Designing a minibinder against a GST N-terminal domain-containing protein

How does a small protein hold on to a surface where charged side chains sit among aromatic rings and small aliphatic groups? Covering hydrocarbon is generally favorable, but any charge covered along with it gives up water and needs a partner in return. That is the problem posed by our target, a GST N-terminal domain-containing protein from Gammaproteobacteria, of which the sequence here may be a single domain.

The target sequence is: MKLYLNDTSPFSRVALATLLLSNQSNVELVWVDPWASPTELLQVNPFSMIPTLQLESGTNMIESLAICQFLVTKYQPIDVQALRLDDEHECALMGQAKTLMEISFKSVALGRFIELPNELHQRAIVAVQRALIELNRILESNQTTTHIESSLATLYLHCALDYIEFRHGELFEQYAQQPILDFMRHSPYHSLLNQISVAKLANQPSFTELNNTKI

The starting binder, 67 residues long, is: SESKMSPEEQQYMKDRLAEKYGRDISKTLLEYYMENHPEDSGLSNEEIDAIVDSDEILALAERFAQP

Computed backbone of the complex, before any changes:
Amino acid sequence: MKLYLNDTSPFSRVALATLLLSNQSNVELVWVDPWASPTELLQVNPFSMIPTLQLESGTNMIESLAICQFLVTKYQPIDVQALRLDDEHECALMGQAKTLMEISFKSVALGRFIELPNELHQRAIVAVQRALIELNRILESNQTTTHIESSLATLYLHCALDYIEFRHGELFEQYAQQPILDFMRHSPYHSLLNQISVAKLANQPSFTELNNTKI
Amino acid sequence: SESKMSPEEQQYMKDRLAEKYGRDISKTLLEYYMENHPEDSGLSNEEIDAIVDSDEILALAERFAQP
Repeated sequence: MKLYLNDTSPFSRVALATLLLSNQSNVELVWVDPWASPTELLQVNPFSMIPTLQLESGTNMIESLAICQFLVTKYQPIDVQALRLDDEHECALMGQAKTLMEISFKSVALGRFIELPNELHQRAIVAVQRALIELNRILESNQTTTHIESSLATLYLHCALDYIEFRHGELFEQYAQQPILDFMRHSPYHSLLNQISVAKLANQPSFTELNNTKI
Repeated sequence: SESKMSPEEQQYMKDRLAEKYGRDISKTLLEYYMENHPEDSGLSNEEIDAIVDSDEILALAERFAQP
């Protein structure tokens, strides 16, 4: 399989984490700049977006949730459960996690490509702030459980929070309170995600190297 | 391997990275440097300024600045 990725994308990072959790061994990492619309990416994805997963069959899979749900459903790894579409709490959490990741990414793109001040950028920043406040409340009210679920929803939420800390460090420091910090510390993905941090992925490691150091 | 940079050196480098490349990527640029240069310690401010201005850090900052 080939995964098209970069070092900063939260979407490609969650796909990489899912591959590592799925006990895959024959994976090539293809490091690309999607903003340059490189020919090799366009041959497998007309949107010039990452992640893109090319299967051994030649199928090209686009969009991080589609990729992750496919991998977990097909390979049934022990350490991550697929999204259960009939579980209202799990679906609600996934919706929050994925939307938080998307609006956080859009806030960065709006700030980089469009002159400031602009209303779309300001709305995205305020939405991230409100989402962090609401998430503290949600995680605090769910503290009756003694463990955090090993699920795609949990993995996505952790990746989204890492991305906010990376891109909006001051906002994260101000609004991510103890319930969020406890979630990230006690997440089953804490160790894995630290092995694939932006700083570590900047060295463009092979999948074999990452697979040999995961815990 | 854990970096040998002192907290004072780390803070000075982080502040210089933030001034030049932006606060949103400065922590990650510092983490990258510490990960890849763990033996570097006892750096003067002039030596840190030279690292911040290096082609290695500039190229990485440009990549990290993309969404």

Every structure and outcome I describe comes from a computer prediction, and none from a laboratory measurement.

The binder meets the target with its second helix, its fourth helix and its C-terminal residue. At each step a script mutates the best design so far, which I call the template, and we compare the variant with it.

We begin with T28S, N36T and R63H, and the variant is predicted to bind far more weakly. In the template, Thr28 on helix 2 rests against target Phe166 and Val198, and Asn36 hydrogen-bonds to target Asn203. On helix 4, Arg63 forms a salt bridge with target Asp7 and a hydrogen bond to the backbone of target Ala202. The mutations remove a methyl group, an amide and a dependable positive charge. Any of these could matter, but the variant has no reliable placement on the target to examine. We keep the template.

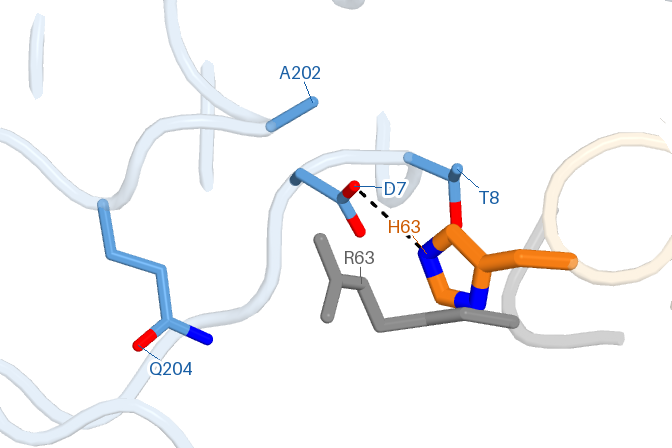
R63H beside target Asp7, Ala202 and Gln204, with the old side chain in gray, the new one in orange and target residues in blue. Throughout, dashed lines are the polar contacts of just the one model drawn; the text counts only contacts that most of the models share.

Next come Y32V, N36Q and A65V, which together are inferior by the score. The binder's Tyr32, on helix 2, covers target Ala199 and Ala202, and its Ala65, on helix 4, makes a backbone hydrogen bond to target Arg112. Valine is much shorter than tyrosine and less suited to a helix than alanine, while glutamine moves the amide at 36 outward. The modelled complex is uncertain, and we cannot divide the blame.

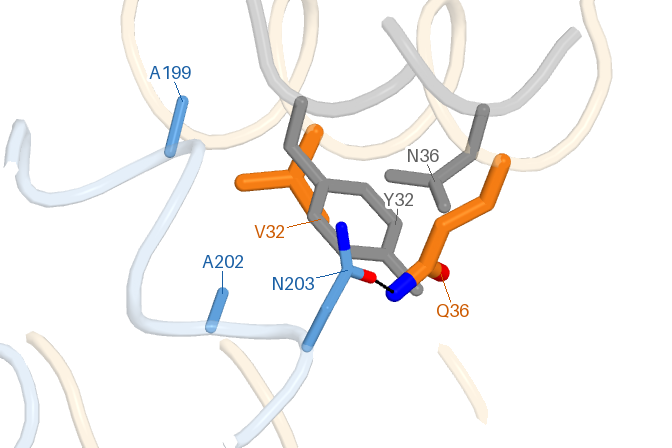
Y32V and N36Q near target Ala199, Ala202 and Asn203.

The combination of R63A, F64P and Q66M on helix 4 is predicted to bind much worse. The template's Phe64 sits against target Asp7, Thr8, Val198 and Ala202, and its Gln66 lies on target Trp35; both make backbone hydrogen bonds to target Arg167. This variant gives up the charge at 63 and the ring at 64, and proline may distort the helix. With no trustworthy pose, these remain suggestions.

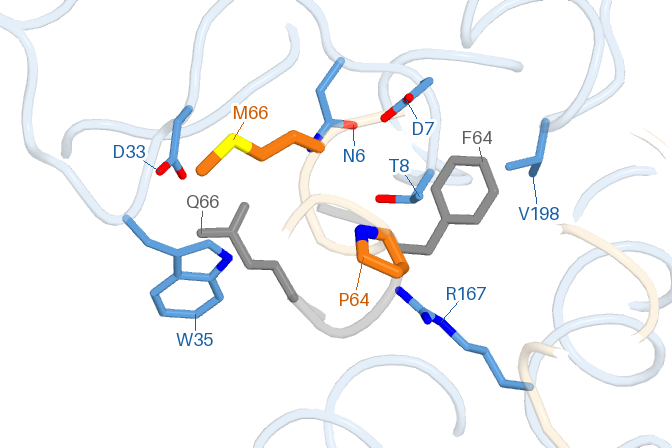
F64P and Q66M, laid onto the template's pose, near target Asp7, Trp35, Arg167 and Val198.

Now we take Y32L alone. It is far inferior by the score, and the model cannot place it with confidence. Leucine is hydrophobic and comfortable in a helix, so those qualities are apparently not enough. My inference is that the small side chains of target Ala199 and Ala202 leave a surface better covered by a broad, flat ring.

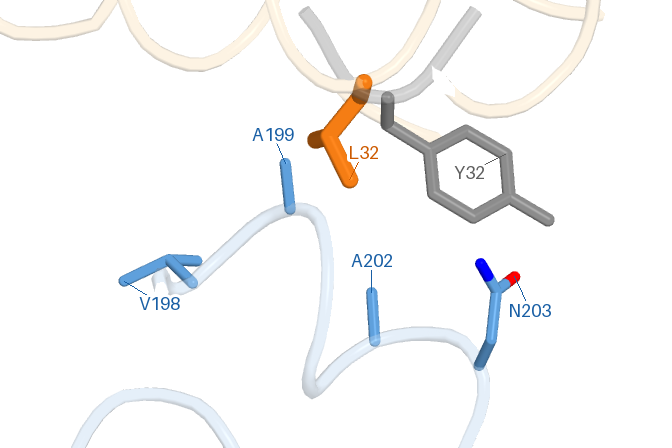
Y32L facing target Val198, Ala199, Ala202 and Asn203.

With F64W, the binder is predicted to bind more tightly. Tryptophan keeps phenylalanine's contacts with target Thr8, Val198 and Ala202, along with the backbone bond to target Arg167. Where phenylalanine only leaned on target Asp7, tryptophan forms a hydrogen bond, although the binder's Arg63 loses its packing against that aspartate. An indole offers both a nonpolar face and an NH donor, which plausibly suits a spot with a carboxylate at its edge. This becomes the template.

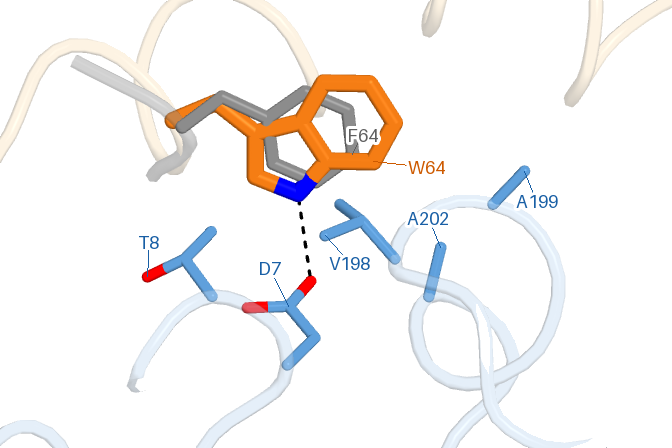
F64W among target Asp7, Thr8, Val198 and Ala202.

The following step is E31R, and predicted binding is far weaker. The binder's Glu31, on helix 2, only grazes target Ala199, and the variant has no dependable pose. Reversing the charge might disturb the binder's own helix or the local electrostatics, but the contacts do not explain so large an effect.

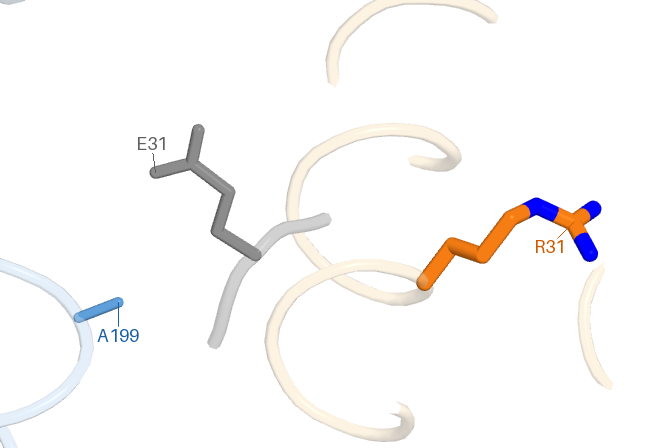
E31R, laid onto the template's pose, beside target Ala199.

What about W64Y? It is predicted to bind worse. Tyrosine touches target Thr8, Phe166 and Val198, and the binder gains backbone bonds to target Arg112. However, position 64 loses both the hydrogen bond to target Asp7 and the contact with target Ala202, and binder residues 25, 66 and 67 each lose some packing. Tyrosine has a donor too, so the indole's shape and the position of its donor seem to matter. Trp64 stays.

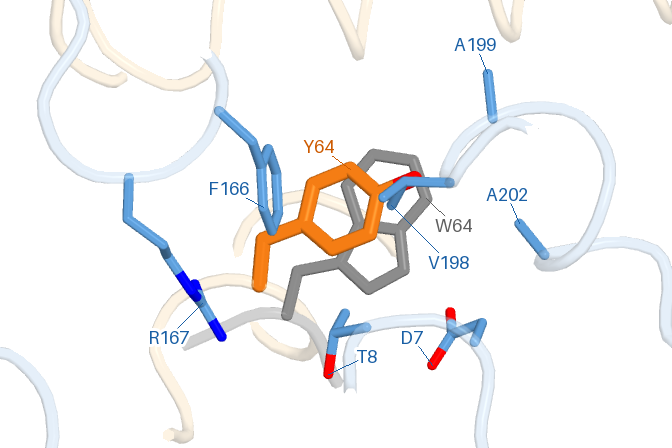
W64Y with target Asp7, Thr8, Phe166, Val198 and Ala202.

Combining D24H, W64Y and P67I gives a design that is much inferior by the score. On helix 2, Asp24 lies against target Arg167, whereas histidine merely brushes that region. Tyr64 again misses target Asp7. At the binder's tip, isoleucine keeps proline's contacts with target Trp35, Phe105, Val108, Ala109 and Arg112, but loses Phe113. A new salt bridge from binder Arg23 to target Glu173 does not rescue it. The drop exceeds that for W64Y alone, so one or both of the other mutations probably add to it.

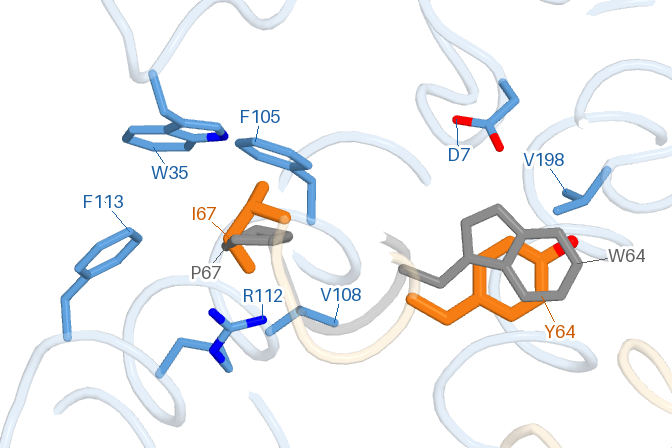
P67I and W64Y near target Asp7, Trp35, Phe105, Arg112 and Phe113.

Then we have D24Q, E31R and N36F, all on helix 2, and the prediction is for much weaker binding. No convincing complex emerges. Phenylalanine cannot make the side-chain hydrogen bond to target Asn203, and glutamine removes a negative charge beside target Arg167. But E31R did comparable damage alone, so we learn little about the other two.

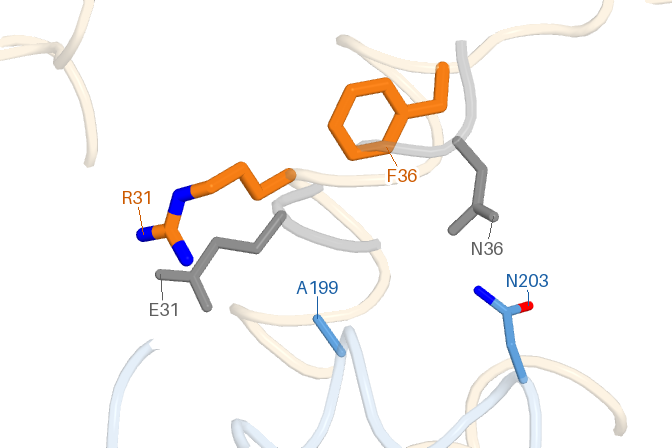
N36F and E31R, laid onto the template's pose, near target Ala199 and Asn203.

R23D leaves the score essentially unchanged. The binder's Arg23, on helix 2, forms a salt bridge with target Glu170, and aspartate puts two negative charges close together instead. Perhaps water screens this pair, or a new backbone bond from binder Gln66 to target Arg112 compensates. The template keeps its arginine.

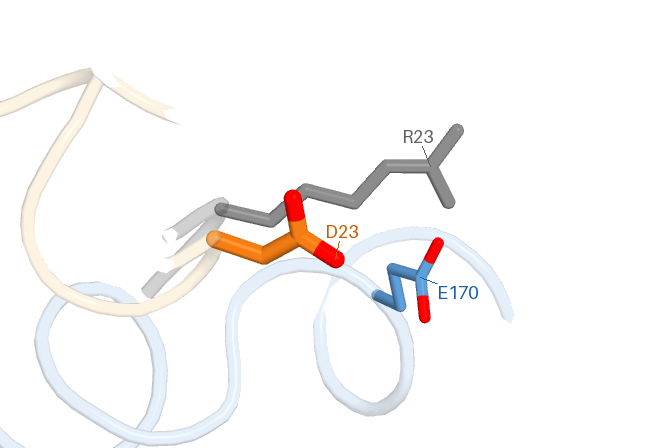
R23D opposite target Glu170.

E31D, Y32V and P67K together are predicted to bind far worse, with no well-defined pose. The variant shortens the acid at 31, removes the ring over target Ala199 and Ala202, and replaces the terminal proline with a positive charge where target Arg112 and several nonpolar side chains lie. That agrees with the earlier losses of Tyr32 without isolating a cause.

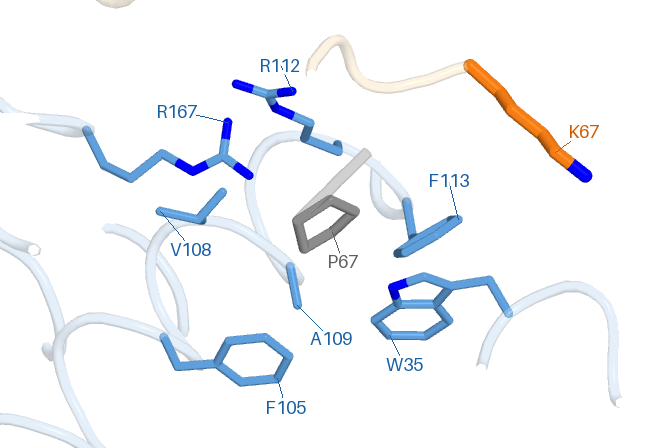
P67K, laid onto the template's pose, near target Trp35, Phe105, Arg112 and Phe113.

We turn to E35I, which is superior by the score. In the template, Glu35 on helix 2 lies along target Lys200 and pairs with its charge. Isoleucine gives up that salt bridge, keeps the packing and also reaches target Ala199. Elsewhere, binder Asp24 gains a hydrogen bond to the backbone of target Gly169. Lysine has a long hydrocarbon stem, and covering it together with the alanine may be worth more than an exposed ion pair. We carry Ile35 forward.

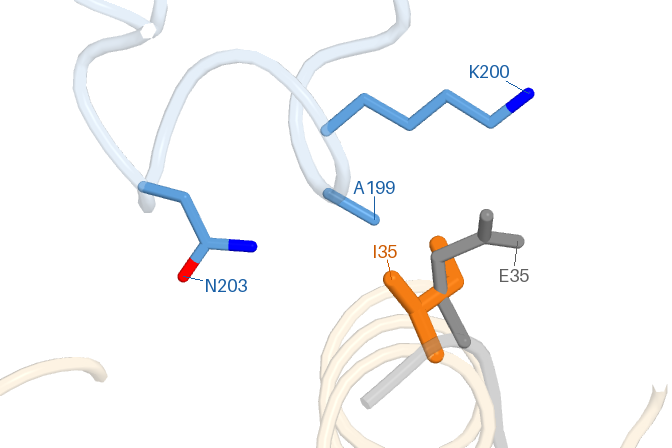
E35I against target Ala199 and Lys200, with Asn203 nearby.

S41A, D55P and P67Q arrive together, and the result is predicted to bind better. Binder positions 41, in a loop, and 55, in helix 4, make no lasting contact with the target before or after. Pro67 lay on target Trp35, Phe105, Val108, Ala109 and Phe113. Glutamine instead sits against target Asn6 and Thr8, hydrogen-bonds to target Asp7 and Thr8, and makes a backbone bond to target Trp35. Meanwhile binder Gln66 lets go of target Trp35 and Arg167. An amide suits that polar loop, but the other two mutations could be helping through the binder's fold. All three enter the template.

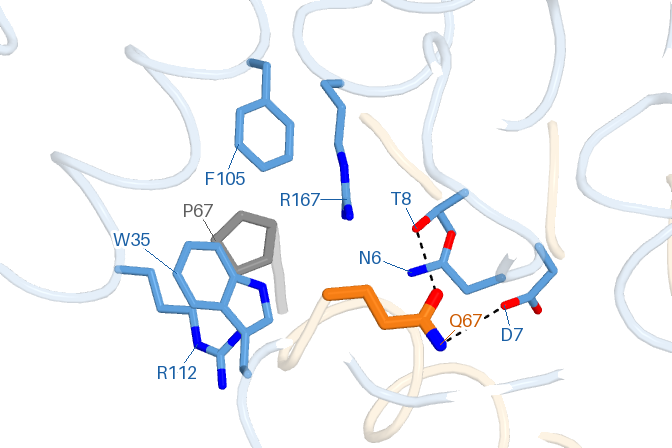
P67Q with target Asn6, Asp7, Thr8, Trp35 and Phe105.

With I25T, K27N and R63K, predicted binding is about the same. On helix 2, threonine retains little of Ile25's contact with target Phe166, and asparagine drops Lys27's salt bridge to target Glu165. Lys63 still pairs with target Asp7 but lacks arginine's bond to the backbone of target Ala202. Binder Glu31 picks up contacts with target Ser197 and Ala199, so gains may be masking losses. The template stands.

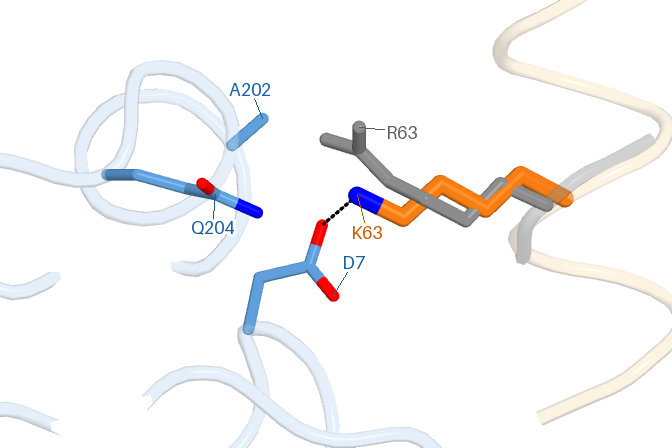
R63K near target Asp7, Ala202 and Gln204.

K27Q also makes no real difference to the score. Binder Lys27's salt bridge to target Glu165 disappears, and glutamine finds no regular partner. As with asparagine in the previous step, this suggests that the ion pair contributes little. We retain lysine.

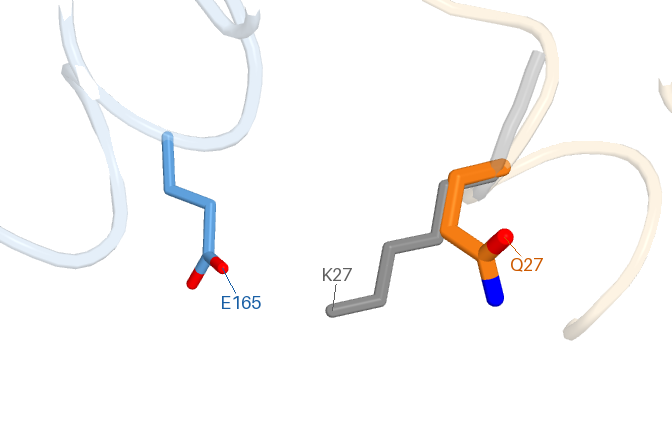
K27Q opposite target Glu165.

The best design therefore carries E35I, S41A, D55P, F64W and P67Q. It is predicted to bind far more tightly than the starting binder, and its interface is modelled with confidence.

Its sequence is: SESKMSPEEQQYMKDRLAEKYGRDISKTLLEYYMINHPEDAGLSNEEIDAIVDSPEILALAERWAQQ

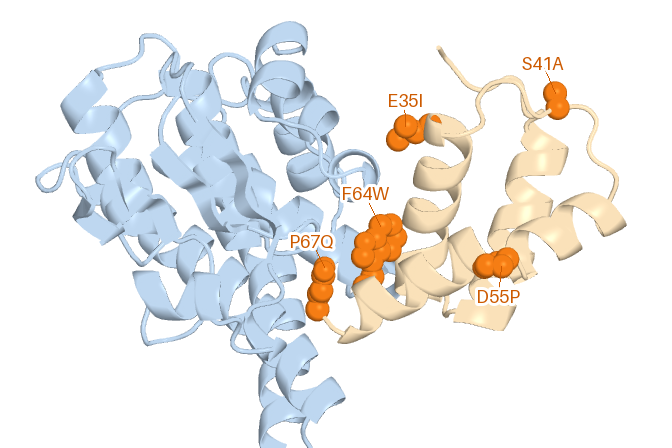
The whole final complex, with the target in pale blue, the binder in pale orange and side chains that differ from the start as orange spheres.

So what does this target want from a binder? The predictions favor covering the target's stretch from Val198 to Ala202, with tyrosine at binder position 32 and a nonpolar side chain such as isoleucine at 35. At 64 they prefer tryptophan to phenylalanine or tyrosine, apparently because it joins that packing to a hydrogen bond with target Asp7. They are consistent with further partners for that target loop, a positive charge at binder position 63 and glutamine at 67, though neither was tested alone. The same caution applies to keeping the binder's Asp24, Thr28 and Asn36.

The salt bridges to target Glu165 and Glu170 each look dispensable. What the predictions disfavor is an aliphatic replacement for binder Tyr32, arginine at 31 and, on the evidence of one combined step, proline at 64.